Student: The target is a DUF507 domain-containing protein from Candidatus Kerfeldbacteria, possibly just one domain of it: MNGEYESRPDFLKNPGNRLAREIELIMTDVEKSDVPEILHAVTSEIPRVLDEALLSGALTDEQKSEMLRRISDIRQDAGRLPESDEKQMVMGAFRGIQARLGE

The starting binder is a nanobody, numbered sequentially along its chain: EVQLVESGGGLVQAGGSLRLFCAASGFLSGTGLSAWLRQAPGKRREWVALIIGGVTIYYADSVKDRFTISRDNAKNTVSLQMNSLKPEDTAIYFCARSDPSGRLLWGQGTQVTVSS

The two are predicted to dock like this:
């Protein structure tokens, strides 16, 4: 899979494409119940790309709606994670990301 | 190791206001997580307000429109302005921030008591 994208130098320069990629990567971490990796993504990786994508106008309304639906699915799966302070922060961060996308 | 110290807690009458501060002893990314949580007697700790990234802010429903979280990167502080306080806001308030590796750092907590 990664080899197929080696010849696409500008694909991930688009912040909307980077955001979509980050959203899909989190689903893998949720499936593995890897709370530290999920927390790292929602506190460090996604906030930067989200701000860039929204401020640049890189996302259409249709793309925002799809991302909102995808995050809702991810949140539902993440609700099954063991209870912890870290899980609470992950769930709060997902809500913040959804609120920001819905603006 | 970066340490977080909360301050500004105390006793206040219902309807009053209070401002909490969270100071960090070292570098923390301005694009990571900054949050306030609280723990009322006999209850689990719950998040209250958070900032992630540059501009993404989210509040728990119970404090929306009454509390305001803010971050001052130049002073390396996060604050929580609490207005229209209610007795049910009585709790120990904790600051949490992410370090550059994505780990959560926690303060020791500051007591807020709201009397009727």
């Amino acid at each position: 899979m990664n080899g197929e994208y080696e010849s696409r130098p500008d694909f991930l320069k688009n912040p909307g494409n980077r955001l979509a990629r980050e959203i899909e990567l989190i689903m893998t971490d949720v499936e593995k119940s890897d709370v530290p990796e999920i927390l790292h993504a929602v506190t460090s990786e996604i906030p930067r790309v989200l701000d860039e994508a929204l401020l640049s106008g890189a996302l259409t309304d249709e793309q925002k709606s799809e991302m909102l639906r995808r995050i809702s699915d991810i949140r539902q799966d993440a609700g099954r994670l063991p209870e912890s302070d870290e899980k609470q922060m992950v769930m709060g961060a997902f809500r913040g990301i959804q609120a920001r996308l819905g603006e | 190791e970066v340490q977080l110290v909360e301050s500004g807690g105390g006793l206040v009458q219902a309807g009053g206001s209070l401002r909490l501060f969270c100071a960090a002893s070292g570098f923390l990314s301005g694009t990571g997580l900054s949050a306030w949580l609280r723990q009322a007697p006999g209850k689990r700790r719950e998040w209250v307000a958070l900032i992630i990234g540059g501009v993404t802010i989210y509040y728990a429903d119970s404090v929306k429109d009454r509390f305001t979280i803010s971050r001052d990167n130049a002073k390396n502080t996060v604050s929580l302005q609490m207005n229209s306080l209610k007795p049910e806001d009585t709790a120990i308030y904790f600051c949490a921030r992410s370090d550059p590796s994505g780990r959560l750092l926690w303060g020791q907590g500051t007591q807020v008591t709201v009397s009727s």

Where do they meet?

Tutor: On a largely helical surface, spanning target residues L39 to D51 and E83 to R100. The binder uses both its CDR loops and its framework. Nothing here is measured in a lab: structures and outcomes alike are computed predictions. Each candidate carries replacements in the binder and is compared with the parent, the best design so far.

Student: I claim that T56I, in CDR2, and the parent bind about equally. True or false?

Tutor: False; the candidate is predicted to bind better and becomes the parent. Threonine packs only against target G96, whereas isoleucine also reaches target P47, L50, I97 and R100. A larger nonpolar side chain probably covers this greasy patch better.

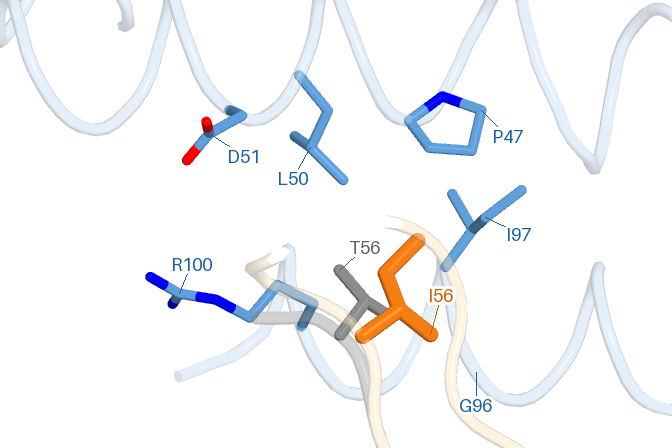
T56I beside target P47, L50, G96, I97 and R100, with the old side chain gray, the new one orange and target residues blue. In every panel, a dashed line is a polar contact in that particular model; a bond that most other predictions lack is treated as absent in the text.

Student: What does Y58I, also in CDR2, do to the interaction?

Tutor: It tightens the predicted interaction and is carried forward. Isoleucine keeps tyrosine's contacts with target R95 and G96 but gives up A99. Meanwhile, binder D61 gains a salt bridge to target R95, and binder G53 a backbone hydrogen bond with target T43. Removing the ring may let the surfaces settle together differently.

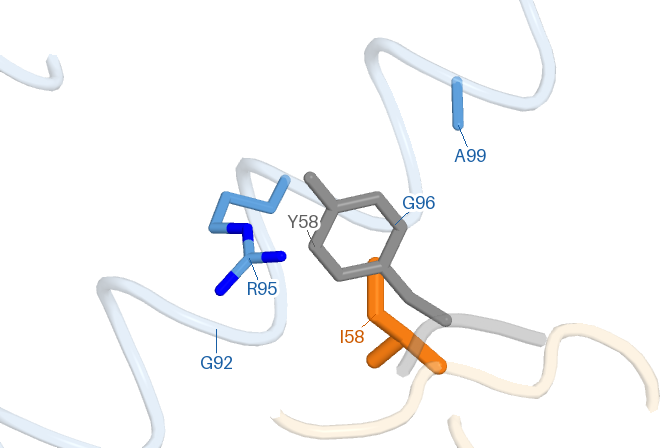
Y58I with target G92, R95, G96 and A99.

Student: Which direction does binding move with I58L?

Tutor: Sharply downward in the prediction, so I58 stays. Leucine touches the same target residues, R95 and G96, but binder G53 loses its hydrogen bond and binder I56 trades target P47 for I97. Since isoleucine beats both leucine and tyrosine, its branching near the backbone may matter.

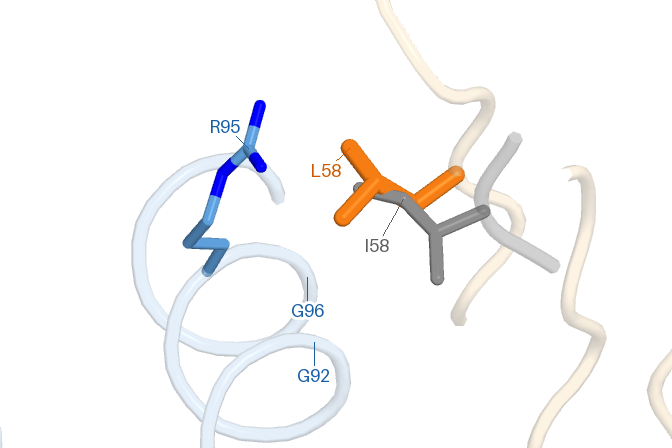
I58L with target G92, R95 and G96.

Student: Do L33K in CDR1 and I56L together leave affinity intact?

Tutor: No, predicted affinity drops steeply. In the parent, L33 rests on target T43 and M89, and I56 on target P47, G96 and R100. The candidate has no reliable modelled arrangement. Burying a charge could be costly, as could reshaping position 56, but the two cannot be separated.

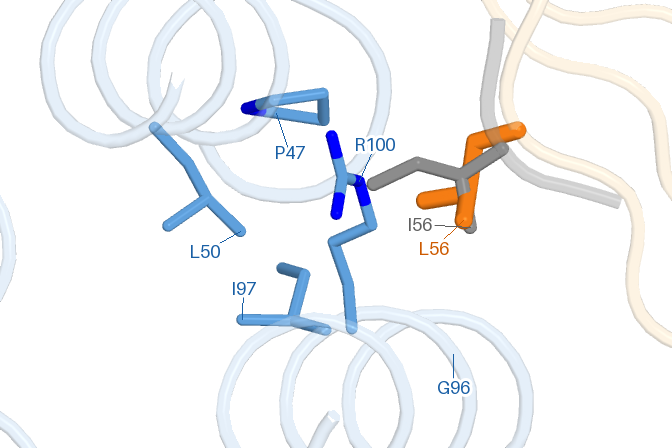
I56L laid onto the parent's pose, with target P47, L50, G96, I97 and R100.

Student: Suppose I say I52N, in CDR2, binds about as well as the parent.

Tutor: It is predicted to bind far worse. Isoleucine lies against target T43, P47 and A93. Asparagine exchanges that packing for a hydrogen bond to the backbone of target V42, and binder G53 loses its own bond. A polar amide seems a poor substitute in this mostly nonpolar spot.

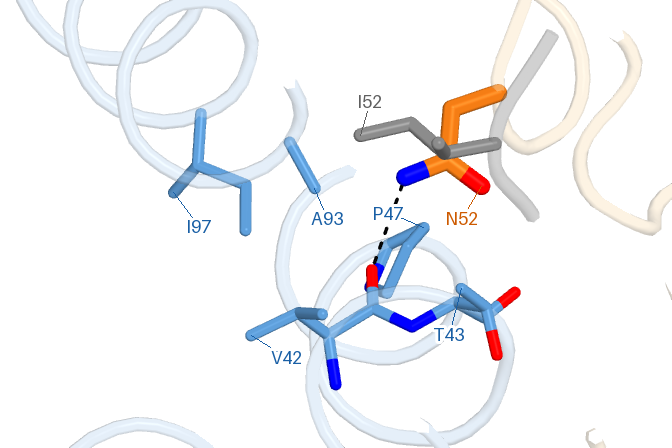
I52N with target V42, T43, P47, A93 and I97.

Student: What happens to the interaction with L33G plus G102S in CDR3?

Tutor: It loosens greatly in the model. Glycine gives up leucine's packing on target T43 and M89, only grazing T43 and S44. Position 102 goes from brushing target H40 to resting on P36. Binder L37 and W47 also lose target M89. Lost nonpolar cover is a plausible cause, though neither replacement is tested alone.

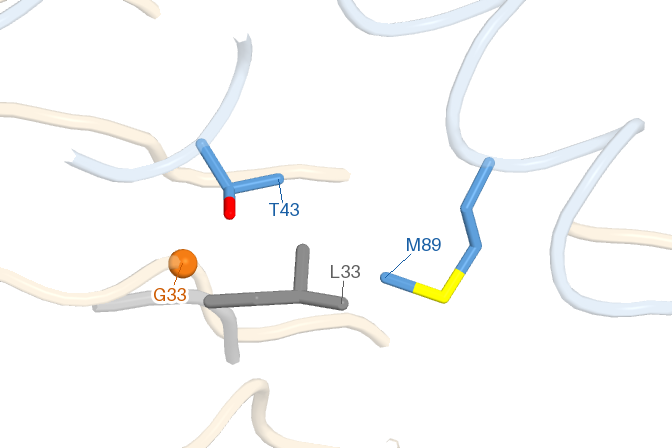
L33G with target T43 and M89.

Student: Which way does G53P, in CDR2, move binding?

Tutor: Far downward, by prediction. Glycine's backbone hydrogen bond with target T43 disappears, and proline makes no lasting contact. Proline lacks a backbone NH and restricts the loop's shape; either could explain the loss.

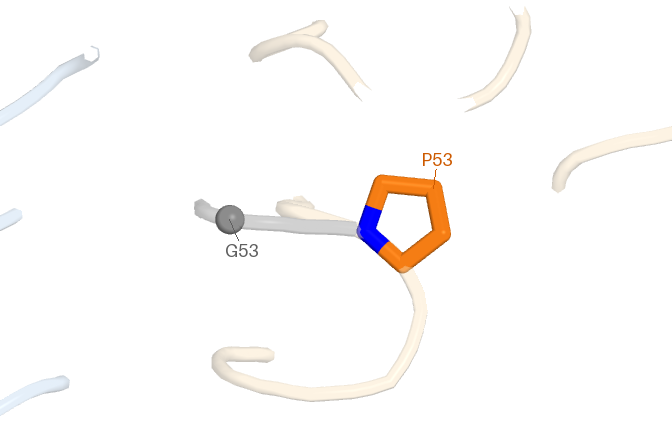
G53P, with the parent laid onto the candidate's pose and no target residue close enough to draw.

Student: Does affinity survive I52Y?

Tutor: No, predicted affinity falls a long way, and the model finds no convincing placement for the binder. The space isoleucine fills among target T43, P47 and A93 is probably too tight for a tyrosine ring.

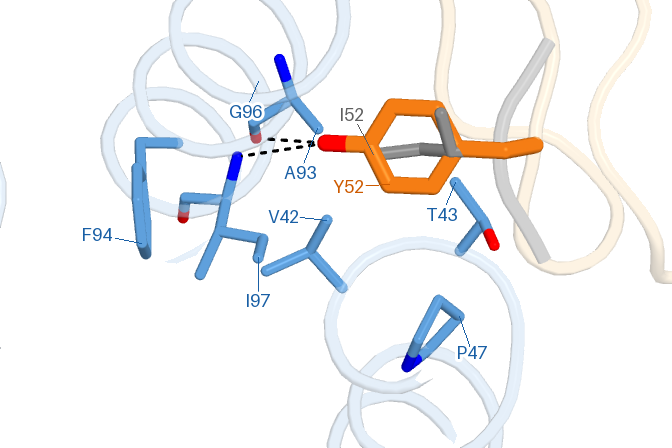
I52Y with target V42, T43, P47, A93, F94, G96 and I97.

Student: True or false: L50V, in the binder's CDR2, binds about as well as the parent.

Tutor: False; it is predicted to bind much worse. Leucine reaches target G92, while valine keeps no consistent contact. The hydrogen bonds from binder W47 to target Q88 and binder G53 to target T43 also vanish. Glycine leaves a hollow on a helix, and valine seems too short to fill it.

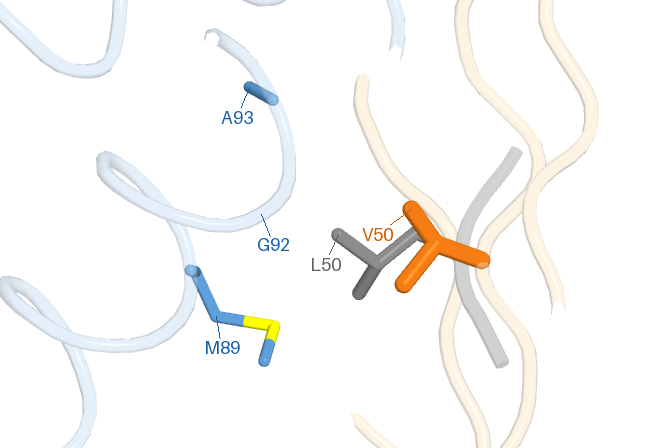
Binder L50V with target M89, G92 and A93.

Student: What does L104Y, in CDR3, do to the interaction?

Tutor: It loosens the predicted interaction. Leucine contacts target L39 and E86. Tyrosine keeps L39 and adds a hydrogen bond to target T43, but loses E86, while binder W47 loses target M89. The new bond apparently does not repay the lost packing.

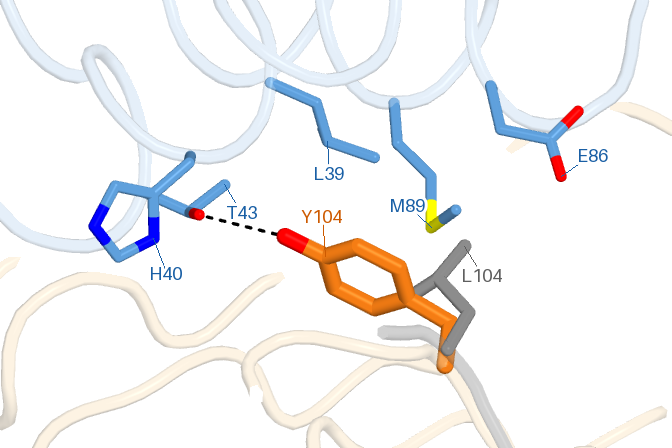
L104Y with target L39, H40, T43, E86 and M89.

Student: Where does binding go with binder L50R?

Tutor: Steeply downward in the prediction, with no trustworthy pose. Arginine would put a long, charged side chain where leucine meets target G92, near the positive target R95. Together with the valine result, this suggests a need for nonpolar bulk of the right length.

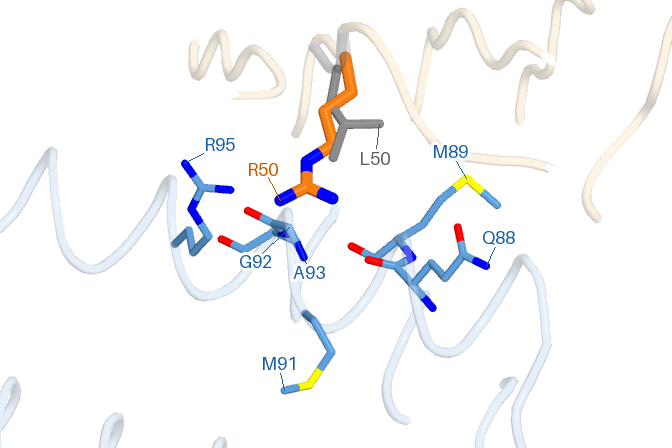
Binder L50R laid onto the parent's pose, with target Q88, M89, G92, A93 and R95.

Student: Is affinity intact with L33W and I58W together?

Tutor: No, predicted affinity is far lower. The parent's L33 meets target T43 and M89, and its I58 meets target R95 and G96, but the candidate cannot be placed with confidence. Either large ring might crowd the helices.

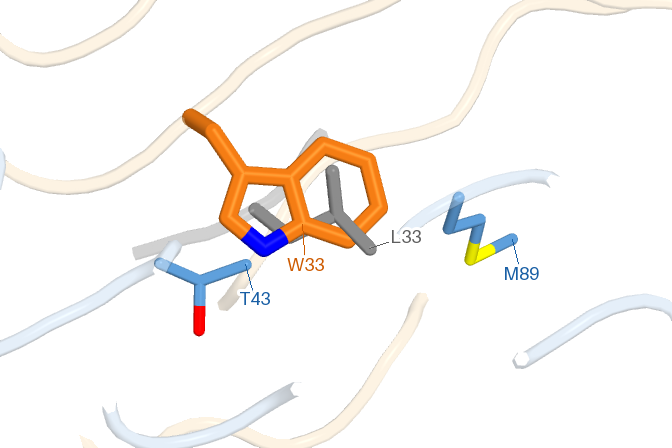
L33W with target T43 and M89.

Student: I claim G32P, in CDR1, and the parent bind about equally.

Tutor: True, as predicted, so the parent stays. Glycine skims target T43 and S44, while proline packs against S44. Binder L33 trades target M89 for L39. This edge of the interface seems to accept a stiffer backbone without benefiting.

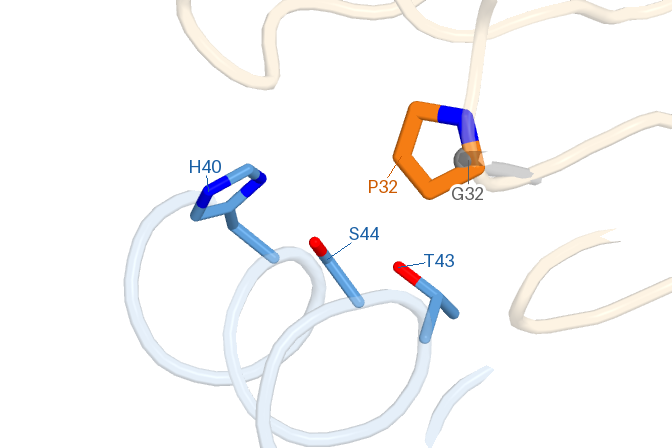
G32P with target H40, T43 and S44.

Student: What do I52L and V55G, both in CDR2, do to the interaction?

Tutor: They tighten it in the model, and this candidate becomes the parent. Leucine touches target T43, P47 and A93, just as isoleucine does, and neither valine nor glycine at 55 holds a steady contact. The contacts therefore don't explain the gain. A better fit or a more relaxed loop is possible, but neither replacement can take the credit alone.

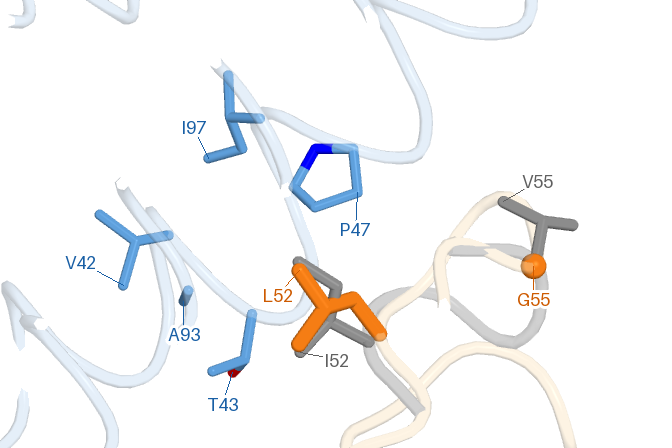
I52L and V55G, with target V42, T43, P47, A93 and I97.

Student: Which direction does binding take with T31Q in CDR1 plus L104P?

Tutor: Predicted binding stays about flat, so neither is kept. Position 31 just brushes target S44 either way. Proline retains leucine's contact with target E86 and adds L39. Position 104 may accommodate a compact side chain more easily than tyrosine.

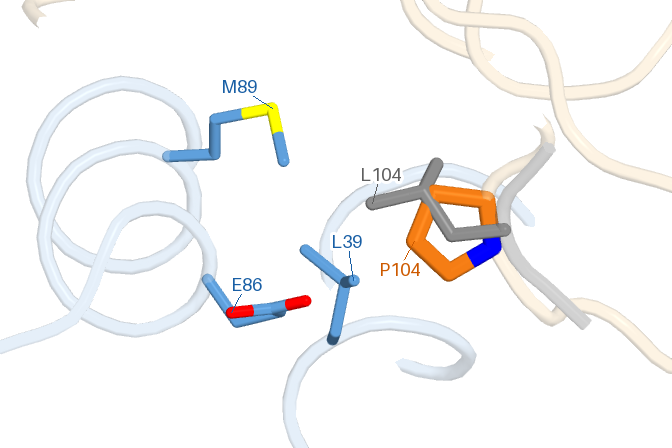
L104P with target L39, E86 and M89.

Student: Do G32A and S98T, the latter in CDR3, leave affinity intact?

Tutor: Yes, predicted affinity holds, and the parent is unchanged. Both original residues only graze target S44, and neither new one makes a lasting contact, so there is probably little to lose.

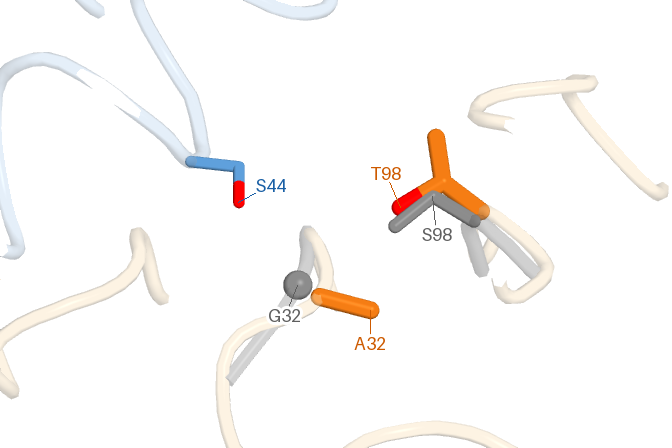
G32A and S98T with target S44.

Student: True or false: T31S and the parent bind about equally.

Tutor: True, according to the prediction, and it is not adopted. Threonine lightly touches target S44, and serine lightly touches T43 and S44. The missing methyl group seems unimportant at this rim.

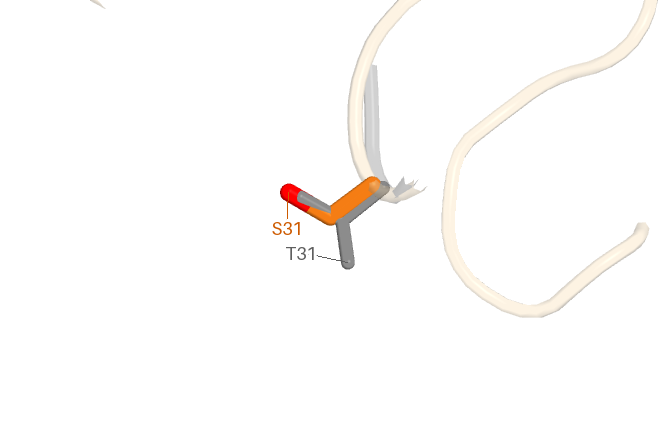
T31S, with no target residue close enough to draw.

Student: Which design is best overall?

Tutor: The one carrying I52L, V55G, T56I and Y58I, all in CDR2. It has a confidently modelled interface and is predicted to bind far better than the start: EVQLVESGGGLVQAGGSLRLFCAASGFLSGTGLSAWLRQAPGKRREWVALILGGGIIIYADSVKDRFTISRDNAKNTVSLQMNSLKPEDTAIYFCARSDPSGRLLWGQGTQVTVSS

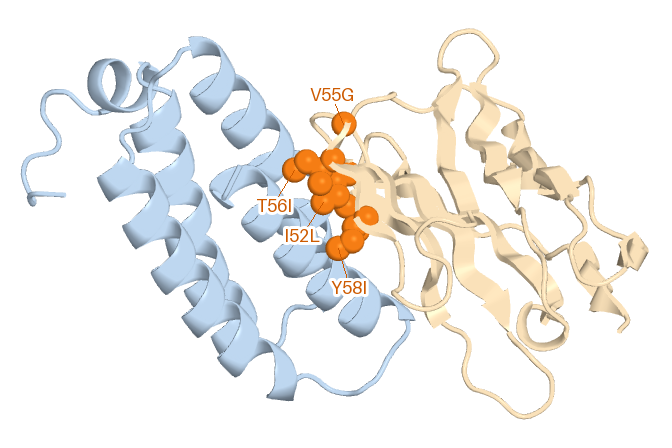
The final complex, with the target pale blue, the binder pale orange and side chains that differ from the start as orange spheres.

Student: So what does this target want from a binder?

Tutor: The predictions favor medium-sized aliphatic side chains fitted closely to its helices. Binder L50 covers target M89 and G92, and L52 sits among target T43, P47 and A93. Binder I56 spans target P47, G96 and R100, while I58 meets target G92 and R95. Glycine at binder 53 allows the backbone bond to target T43.

Around that core, binder L33 meets target T43, and L104 meets target E86. Framework L37, W47 and W106 gather on target M89, while binder R45 and D61 form salt bridges with target D85 and R95, although these framework positions are never varied.

Binder positions 31, 32 and 98 appear tolerant. The predictions disfavor valine or arginine at 50, asparagine or tyrosine at 52, proline at 53, and tyrosine at 104. Every candidate replacing L33 fares much worse, though always with a second replacement. Finally, they favor isoleucine over both tyrosine and leucine at 58, so shape appears to count as much as greasiness.